Scientist: Which surface does the binder cover on this target, a hemerythrin-like domain-containing protein from Pseudomonadota?

Colleague: A short strand and loop near the N-terminus, along with the neighbouring helices. Structures and outcomes alike are computational: a prediction, not an assay, decides each verdict.

Scientist: Here is the target: MLNISEPQQFASWEQPIEMLYACHGKVKRFCRQLSLLPSYLEKHGINQAVQNDVKQILTYFNQAAPLHHDDEEKDFFPTLLAHIPPHLAEQTLQNIRLLEQEHLLLHQNWAKLRRLLEDLSAGEIDRIDQTEVDRFIAGYDRHIALEEPLFELGRQYIPVHLLQDIGEIMAMRRK

And here is the starting minibinder, of 64 residues: SKRKRFKFRQGGFTFSVLIDIDNLEEGLKKFKFSVNFYLDQGADNDEEEEFLQKLRDKIDKLLK

Folding the sequences together gives this model.
Amino acid sequence: MLNISEPQQFASWEQPIEMLYACHGKVKRFCRQLSLLPSYLEKHGINQAVQNDVKQILTYFNQAAPLHHDDEEKDFFPTLLAHIPPHLAEQTLQNIRLLEQEHLLLHQNWAKLRRLLEDLSAGEIDRIDQTEVDRFIAGYDRHIALEEPLFELGRQYIPVHLLQDIGEIMAMRRK
Amino acid sequence: SKRKRFKFRQGGFTFSVLIDIDNLEEGLKKFKFSVNFYLDQGADNDEEEEFLQKLRDKIDKLLK
Repeated sequence: MLNISEPQQFASWEQPIEMLYACHGKVKRFCRQLSLLPSYLEKHGINQAVQNDVKQILTYFNQAAPLHHDDEEKDFFPTLLAHIPPHLAEQTLQNIRLLEQEHLLLHQNWAKLRRLLEDLSAGEIDRIDQTEVDRFIAGYDRHIALEEPLFELGRQYIPVHLLQDIGEIMAMRRK
Repeated sequence: SKRKRFKFRQGGFTFSVLIDIDNLEEGLKKFKFSVNFYLDQGADNDEEEEFLQKLRDKIDKLLK
């Protein structure tokens, strides 16, 4: 019974880095669900479990993911750049520029998969090709791997009071 | 200023924050927005969703 004595704890506005990681945890979970969806549909068809999962995936990538990108682009990345030491500044800026361009590409890639998921949910199709899912997932895996080292730089170099300000803005961005 | 810990624990979940009592309403709003952060992403399961929804309801009652 190794897990019973350890309750799951949530980060609040006081731990913005942990809140940013939580968003990536959701992306990873939804990407795992997406990776299994084509074979599940072949075996089981569309059922209530599929409808529920598709609804959650649509909600996350239509609504929550853009807010997460705003957290990074409007608040976290600029604050990191203002506080990163000079010997790391050029590489950090280059990484941030790449990640911001990847946000645009991920948004574009989502538009294609979203239409397939909407058609699936509406009953207009009953199968999704694995290659459509794999293309989307691969973009996020690379993105997350490049981005999380910057979260650790933020933990190290952004003053605590500014991190807490970011956490408050992140929380308030969600009505 | 004085800070008090507001802690909600149910089942295998806990959510705890420190709130400045001199700014209680603002602290509770931030707590609620932090709960919404997770609800907007979608809960991992029904138990987590129920926990977060009950916590949000409790915060709303404290704000009234």

Each variant is made from the best design so far, the reference, and compared with it. Can L52→V, in the binder's second helix, be regarded as beneficial for engaging the target?

Colleague: No, it is predicted to be strongly detrimental. L52 rests against target F10, and valine still touches that ring. The shorter, branched side chain may fit less snugly or support the helix less well, but the contacts don't settle it. We keep the starting design.

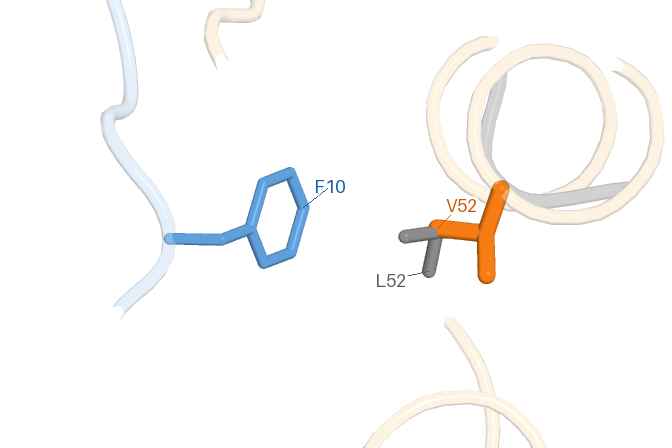
L52→V beside target F10, with the old side chain gray, the new one orange and target residues blue. Dashes in these pictures mark polar contacts in a single prediction; only those that persist from model to model count as bonds in the text.

Scientist: Would F37→I with A43→Q make a stronger or a weaker candidate?

Colleague: Much weaker, the prediction suggests, with no reliable bound arrangement. F37, in the first helix, lies against target M19, C23, M170 and R174, while loop residue A43 only grazes the target. Losing the ring is a plausible cause, though the two substitutions can't be separated.

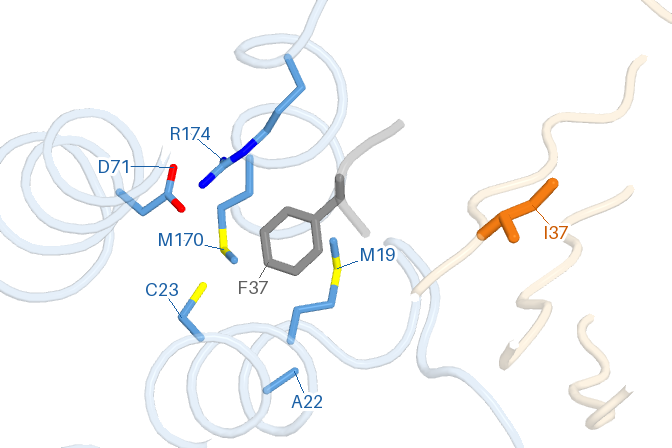
F37→I laid onto the earlier pose, near target M19, C23, M170 and R174.

Scientist: How would you characterise the impact of F33→V with D40→Q on the bound state?

Colleague: It is predicted to be stabilised, and this becomes the reference. In the first helix, F33 touches target A171, M172 and K175, whereas valine touches only A171. Loop position 40 leaves target R174 and just brushes T59. Meanwhile, binder S16 gains a backbone hydrogen bond to target F10, binder R5 a salt bridge to target E14, and binder R3 a hydrogen bond to target Q164. Despite some lost strand packing, the binder may seat better, though neither substitution alone can take the credit.

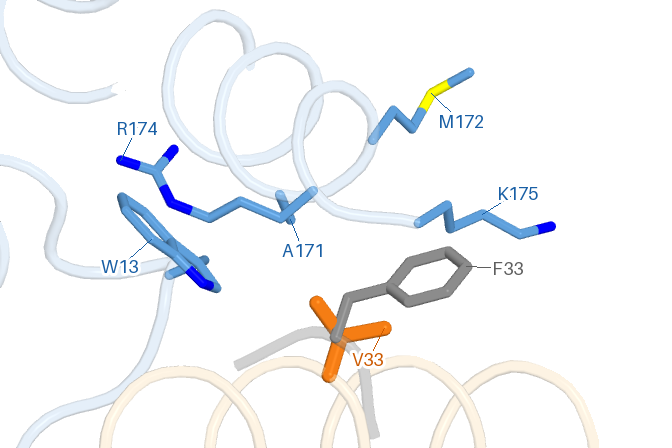
F33→V among target W13, A171, M172, R174 and K175.

Scientist: Would the binder bind better or worse after F37→L?

Colleague: Far worse, by prediction, and its placement becomes uncertain. F37 now sits against target W13, M19, C23 and R174. Leucine is hydrophobic too, so I infer that this patch needs the size or flat face of the ring.

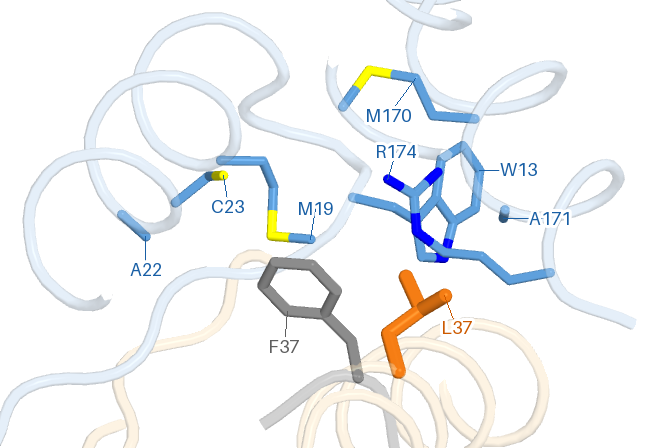
F37→L near target W13, M19, C23 and R174.

Scientist: Does S16→D with S34→G help the binder engage?

Colleague: No, the computed effect is very harmful. S16, in the second strand, hydrogen-bonds through its backbone to target F10 and S12, while aspartate holds no lasting contact. S34, in the first helix, touches target S12 and bonds to the target W13 backbone, whereas glycine hardly reaches the surface. Aspartate is a poor strand former and glycine a poor helix former, so either could be responsible.

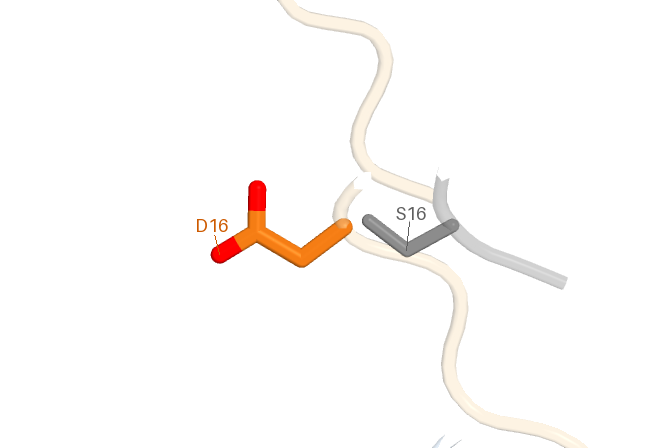
S16→D with the old binder laid onto the new pose, and no target residue close enough to draw.

Scientist: Is a variant with Q41→P and N45→D a stronger or a weaker candidate?

Colleague: Much weaker, it seems, as the prediction finds no dependable pose. Both lie in the loop between the binder's helices, where Q41 leans on target K26 and Y60, and N45 hydrogen-bonds to target S5. Proline could distort that loop and aspartate adds charge, but I can't apportion the damage.

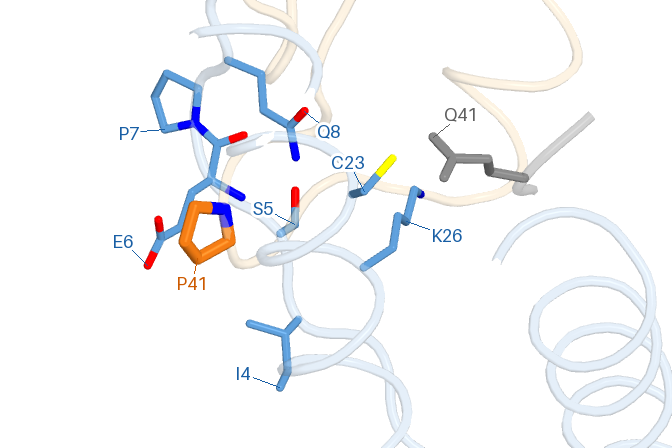
Q41→P laid onto the earlier pose, near target Q8, C23 and K26.

Scientist: What do F37→K and N45→L do to the bound state?

Colleague: They are predicted to destabilise it severely, leaving the docking unresolved. Lysine would bring a charge to the largely nonpolar patch under F37, close to target R174. Leucine cannot make the side-chain hydrogen bonds of asparagine, which here contacts target S5. Both may contribute.

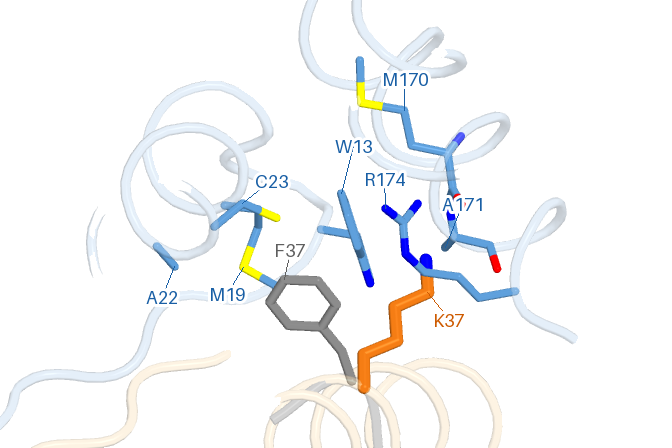
F37→K laid onto the earlier pose, near target W13, M19, C23 and R174.

Scientist: Would binding be better or worse after R3→Y with K30→A?

Colleague: Neither; predicted binding is similar, so the reference stays. R3, in the first strand, loses its hydrogen bond to target Q164, and K30, in the first helix, loses its salt bridge to target E168. Binder V33 picks up target K175. Those polar links look dispensable, perhaps because water competes well for them.

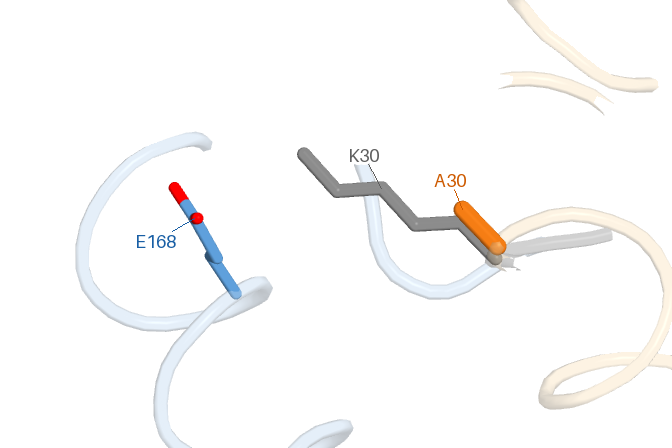
K30→A beside target E168.

Scientist: Can T14→E in the binder be regarded as beneficial?

Colleague: No, it is predicted to be inconsequential and isn't carried forward. This second-strand residue pairs with the backbone of target Q8 and F10 and touches Q9. Glutamate preserves all that, adding contact with target P7 and a hydrogen bond to Q9. The backbone pairing probably matters more than the side chain.

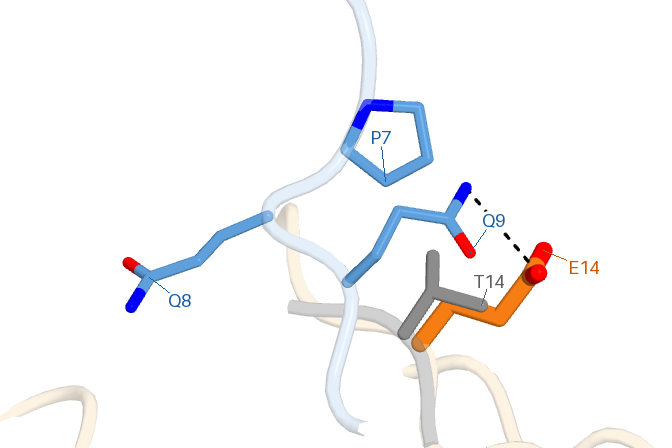
Binder T14→E alongside target P7, Q8 and Q9.

Scientist: Would the S34→R variant be a stronger or a weaker candidate?

Colleague: Far weaker, according to the prediction. Arginine trades serine's bond to the target W13 backbone for bonds to the backbone of target F10 and A11, and rests on S12 and W13. But binder T14 loses its pairing with target Q8, and the links from binder R3 and R5 vanish. I suspect the bulk pushes the partners out of alignment.

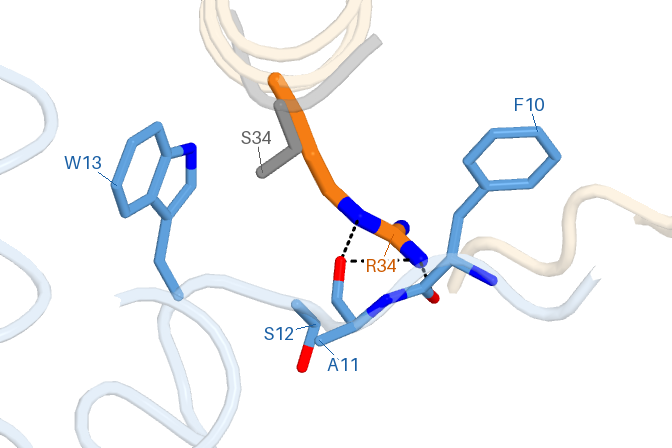
S34→R against target F10, A11, S12 and W13.

Scientist: How does the bound state respond to N45→D with F51→H?

Colleague: It is greatly destabilised in the prediction, with no trustworthy pose. F51, in the second helix, is among the residues surrounding target F10, and histidine is a smaller, more polar partner for that ring. Yet aspartate also replaces the asparagine that bonds to target S5, so the blame stays open.

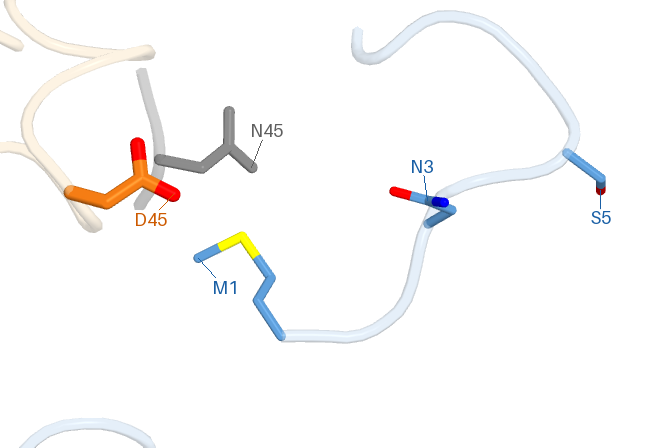
N45→D near target M1, N3 and S5.

Scientist: Would the binder do better or worse with S16→L and D44→E?

Colleague: Predicted binding is much worse. Leucine keeps the backbone bond to target F10 and touches Q9, but loses the bond to S12. Loop residue D44 hydrogen-bonds to target Q8 and forms salt bridges with K26 and R29. Glutamate retains only R29 and comes close to target E6, a like charge. That repulsion may hurt, as may the looser strand pairing.

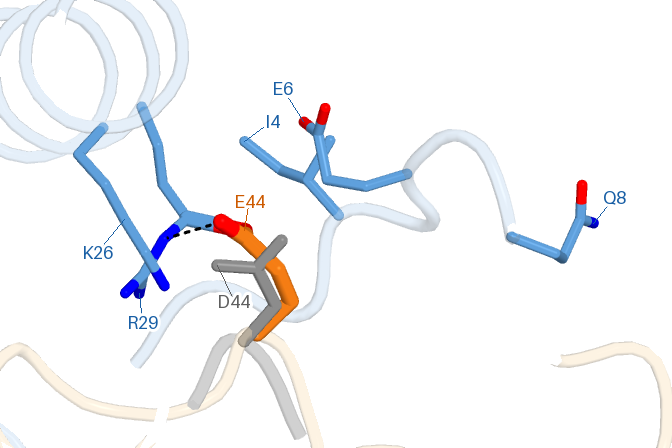
D44→E among target E6, Q8, K26 and R29.

Scientist: Is D44→N beneficial for engagement?

Colleague: Yes, it is predicted to be beneficial, and it becomes the reference. Asparagine gives up both salt bridges and the bond to target Q8, making a hydrogen bond to target R29 instead. The backbones of binder F37 and Q40 now bond to target K26, replacing the bond from binder G42, and F37 shifts its packing from target R174 to K26. Removing the charge apparently lets the loop settle more favorably.

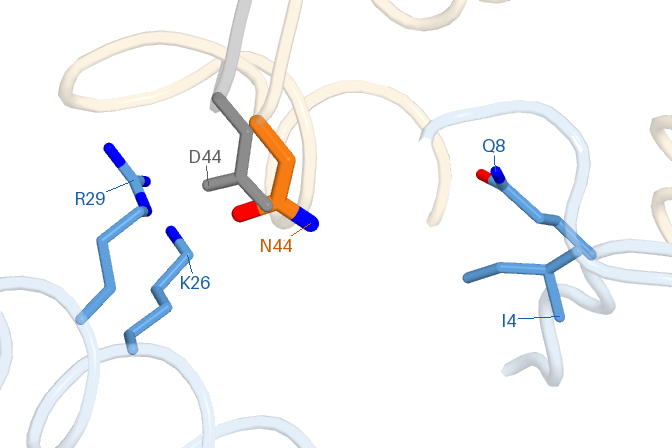
D44→N near target Q8, K26 and R29.

Scientist: Do Q41→R and A43→L give a stronger or a weaker candidate?

Colleague: A far weaker one is predicted, without a well-defined complex. Q41 now hydrogen-bonds to target K26 and Q56 and nestles against F30, T59 and Y60, while A43 just skims target R29. Arginine could crowd that space and repel target K26, though leucine's added bulk might also interfere.

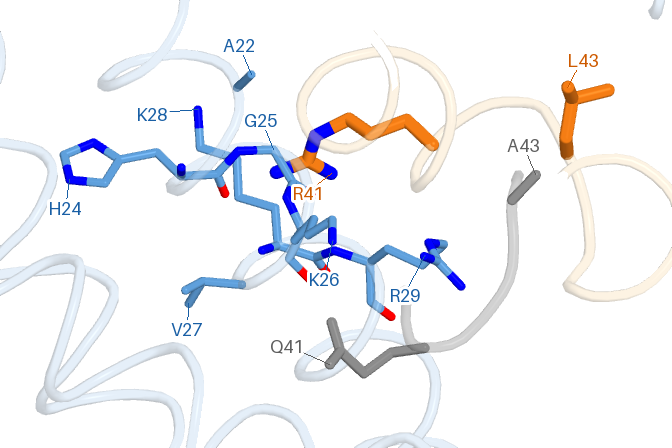
Q41→R and A43→L laid onto the earlier pose, near target A22, K26 and R29.

Scientist: How would you characterise the impact of S34→A with F37→E?

Colleague: The modelled bound state is heavily destabilised, and no clear pose emerges. Alanine lacks the hydroxyl for bonding to the target W13 backbone. Glutamate puts a charge where the ring covers target W13, M19, A22, C23 and K26. That fits the other losses at position 37, but leaves alanine's own effect unknown.

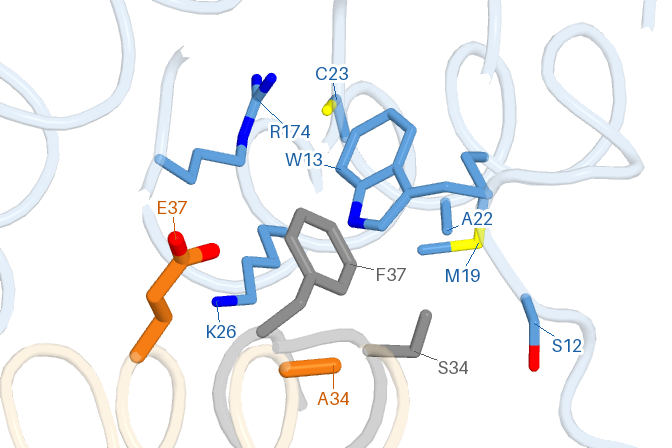
F37→E and S34→A laid onto the earlier pose, near target S12, W13, M19 and C23.

Scientist: Better or worse binding after G12→M with F15→E?

Colleague: Far worse is expected, and the binder's position is left in doubt. G12, in the turn before the second strand, pairs with the backbone of target Q8, and F15, within that strand, lies against target F10. Methionine may strain the turn, while glutamate replaces an aromatic contact with a charge. Either might undo the pairing.

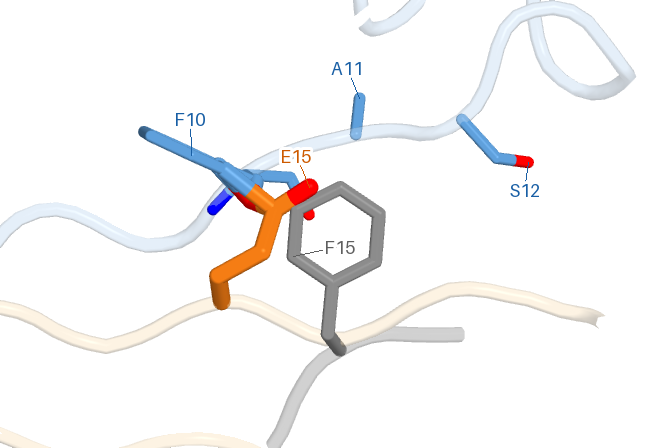
F15→E near target F10, A11 and S12.

Scientist: Can F37→V be regarded as beneficial?

Colleague: No, it is computed to be highly detrimental, with no convincing docking. Valine is probably too short to span the target surface from W13 and M19 across to K26. As with leucine, being hydrophobic seems insufficient.

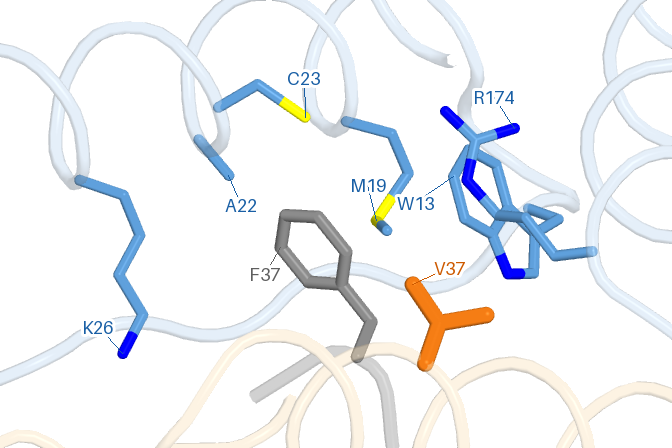
F37→V near target W13, M19, A22, C23 and K26.

Scientist: Would N45→E make a stronger or a weaker candidate?

Colleague: Much weaker, it seems; the prediction cannot place it with confidence. N45 has no persistent target contact in the current reference, so the contacts don't explain this. Asparagine may help shape the loop, which would fit the earlier paired variants with aspartate or leucine there.

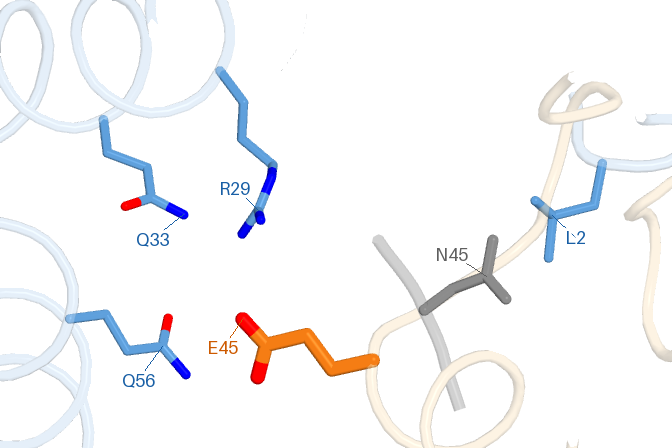
N45→E laid onto the earlier pose, near target L2, R29, Q33 and Q56.

Scientist: And the impact of E26→P on the bound state?

Colleague: It is predicted to be sharply destabilised, with no settled pose. Binder E26, in the first helix, forms a salt bridge with target K175. Proline removes the charge and the backbone hydrogen-bond donor, so it may also disturb the helix carrying S34 and F37.

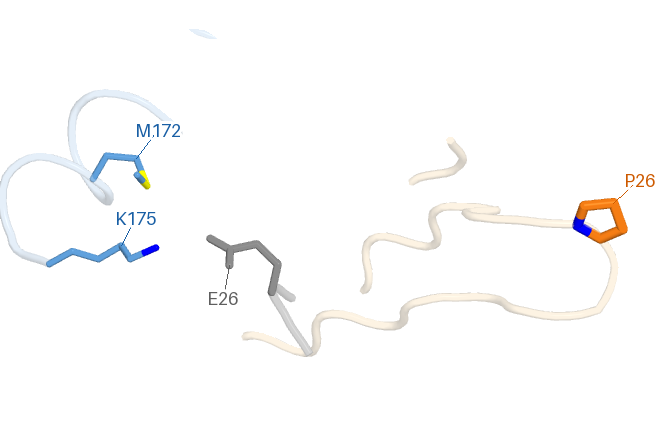
E26→P laid onto the earlier pose, near target M172 and K175.

Scientist: Which design comes out best overall?

Colleague: The one carrying F33→V, D40→Q and D44→N. It is predicted to bind far better than the start, with a confidently modelled interface.

Its sequence is: SKRKRFKFRQGGFTFSVLIDIDNLEEGLKKFKVSVNFYLQQGANNDEEEEFLQKLRDKIDKLLK

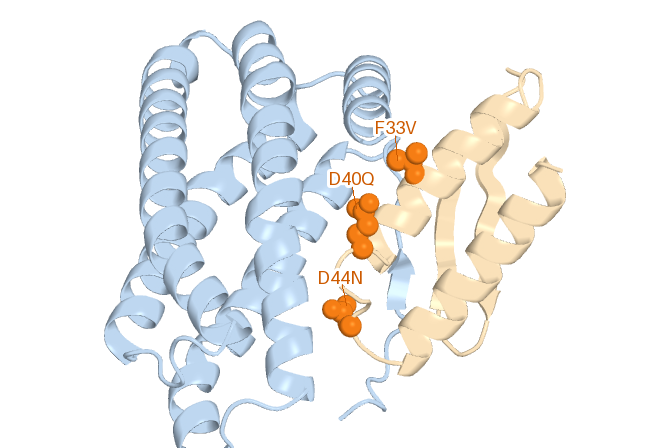
The final complex, with the target pale blue, the binder pale orange and the side chains that differ from the start as orange spheres.

Scientist: So what does this target want from a binder?

Colleague: The predictions favor a binder segment, from G12 to S16, that pairs with the backbone of target Q8 and F10. Around the target's F10 ring they favor aromatic and hydrophobic side chains: F13, F15, Y38, F51 and L52, where even shortening the leucine is costly. They favor phenylalanine at binder position 37, covering target W13, M19, A22, C23 and K26, and a small hydrogen-bonding serine at 34, against the target's S12 and W13.

Facing target K26 and R29, they favor neutral polar loop residues, with glutamine at 41 and asparagine at 44, backed by asparagine at 45. Valine at 33 and glutamine at 40 are supported only as a pair. There seems to be latitude at binder positions 3, 14 and 30.

The predictions argue against aliphatic or charged replacements at 37, arginine's bulk at 34, glutamate at 45 and proline at 26. Nor do they reward extra salt bridges for their own sake: near target K26 and R29, a well-seated neutral loop is predicted to do better.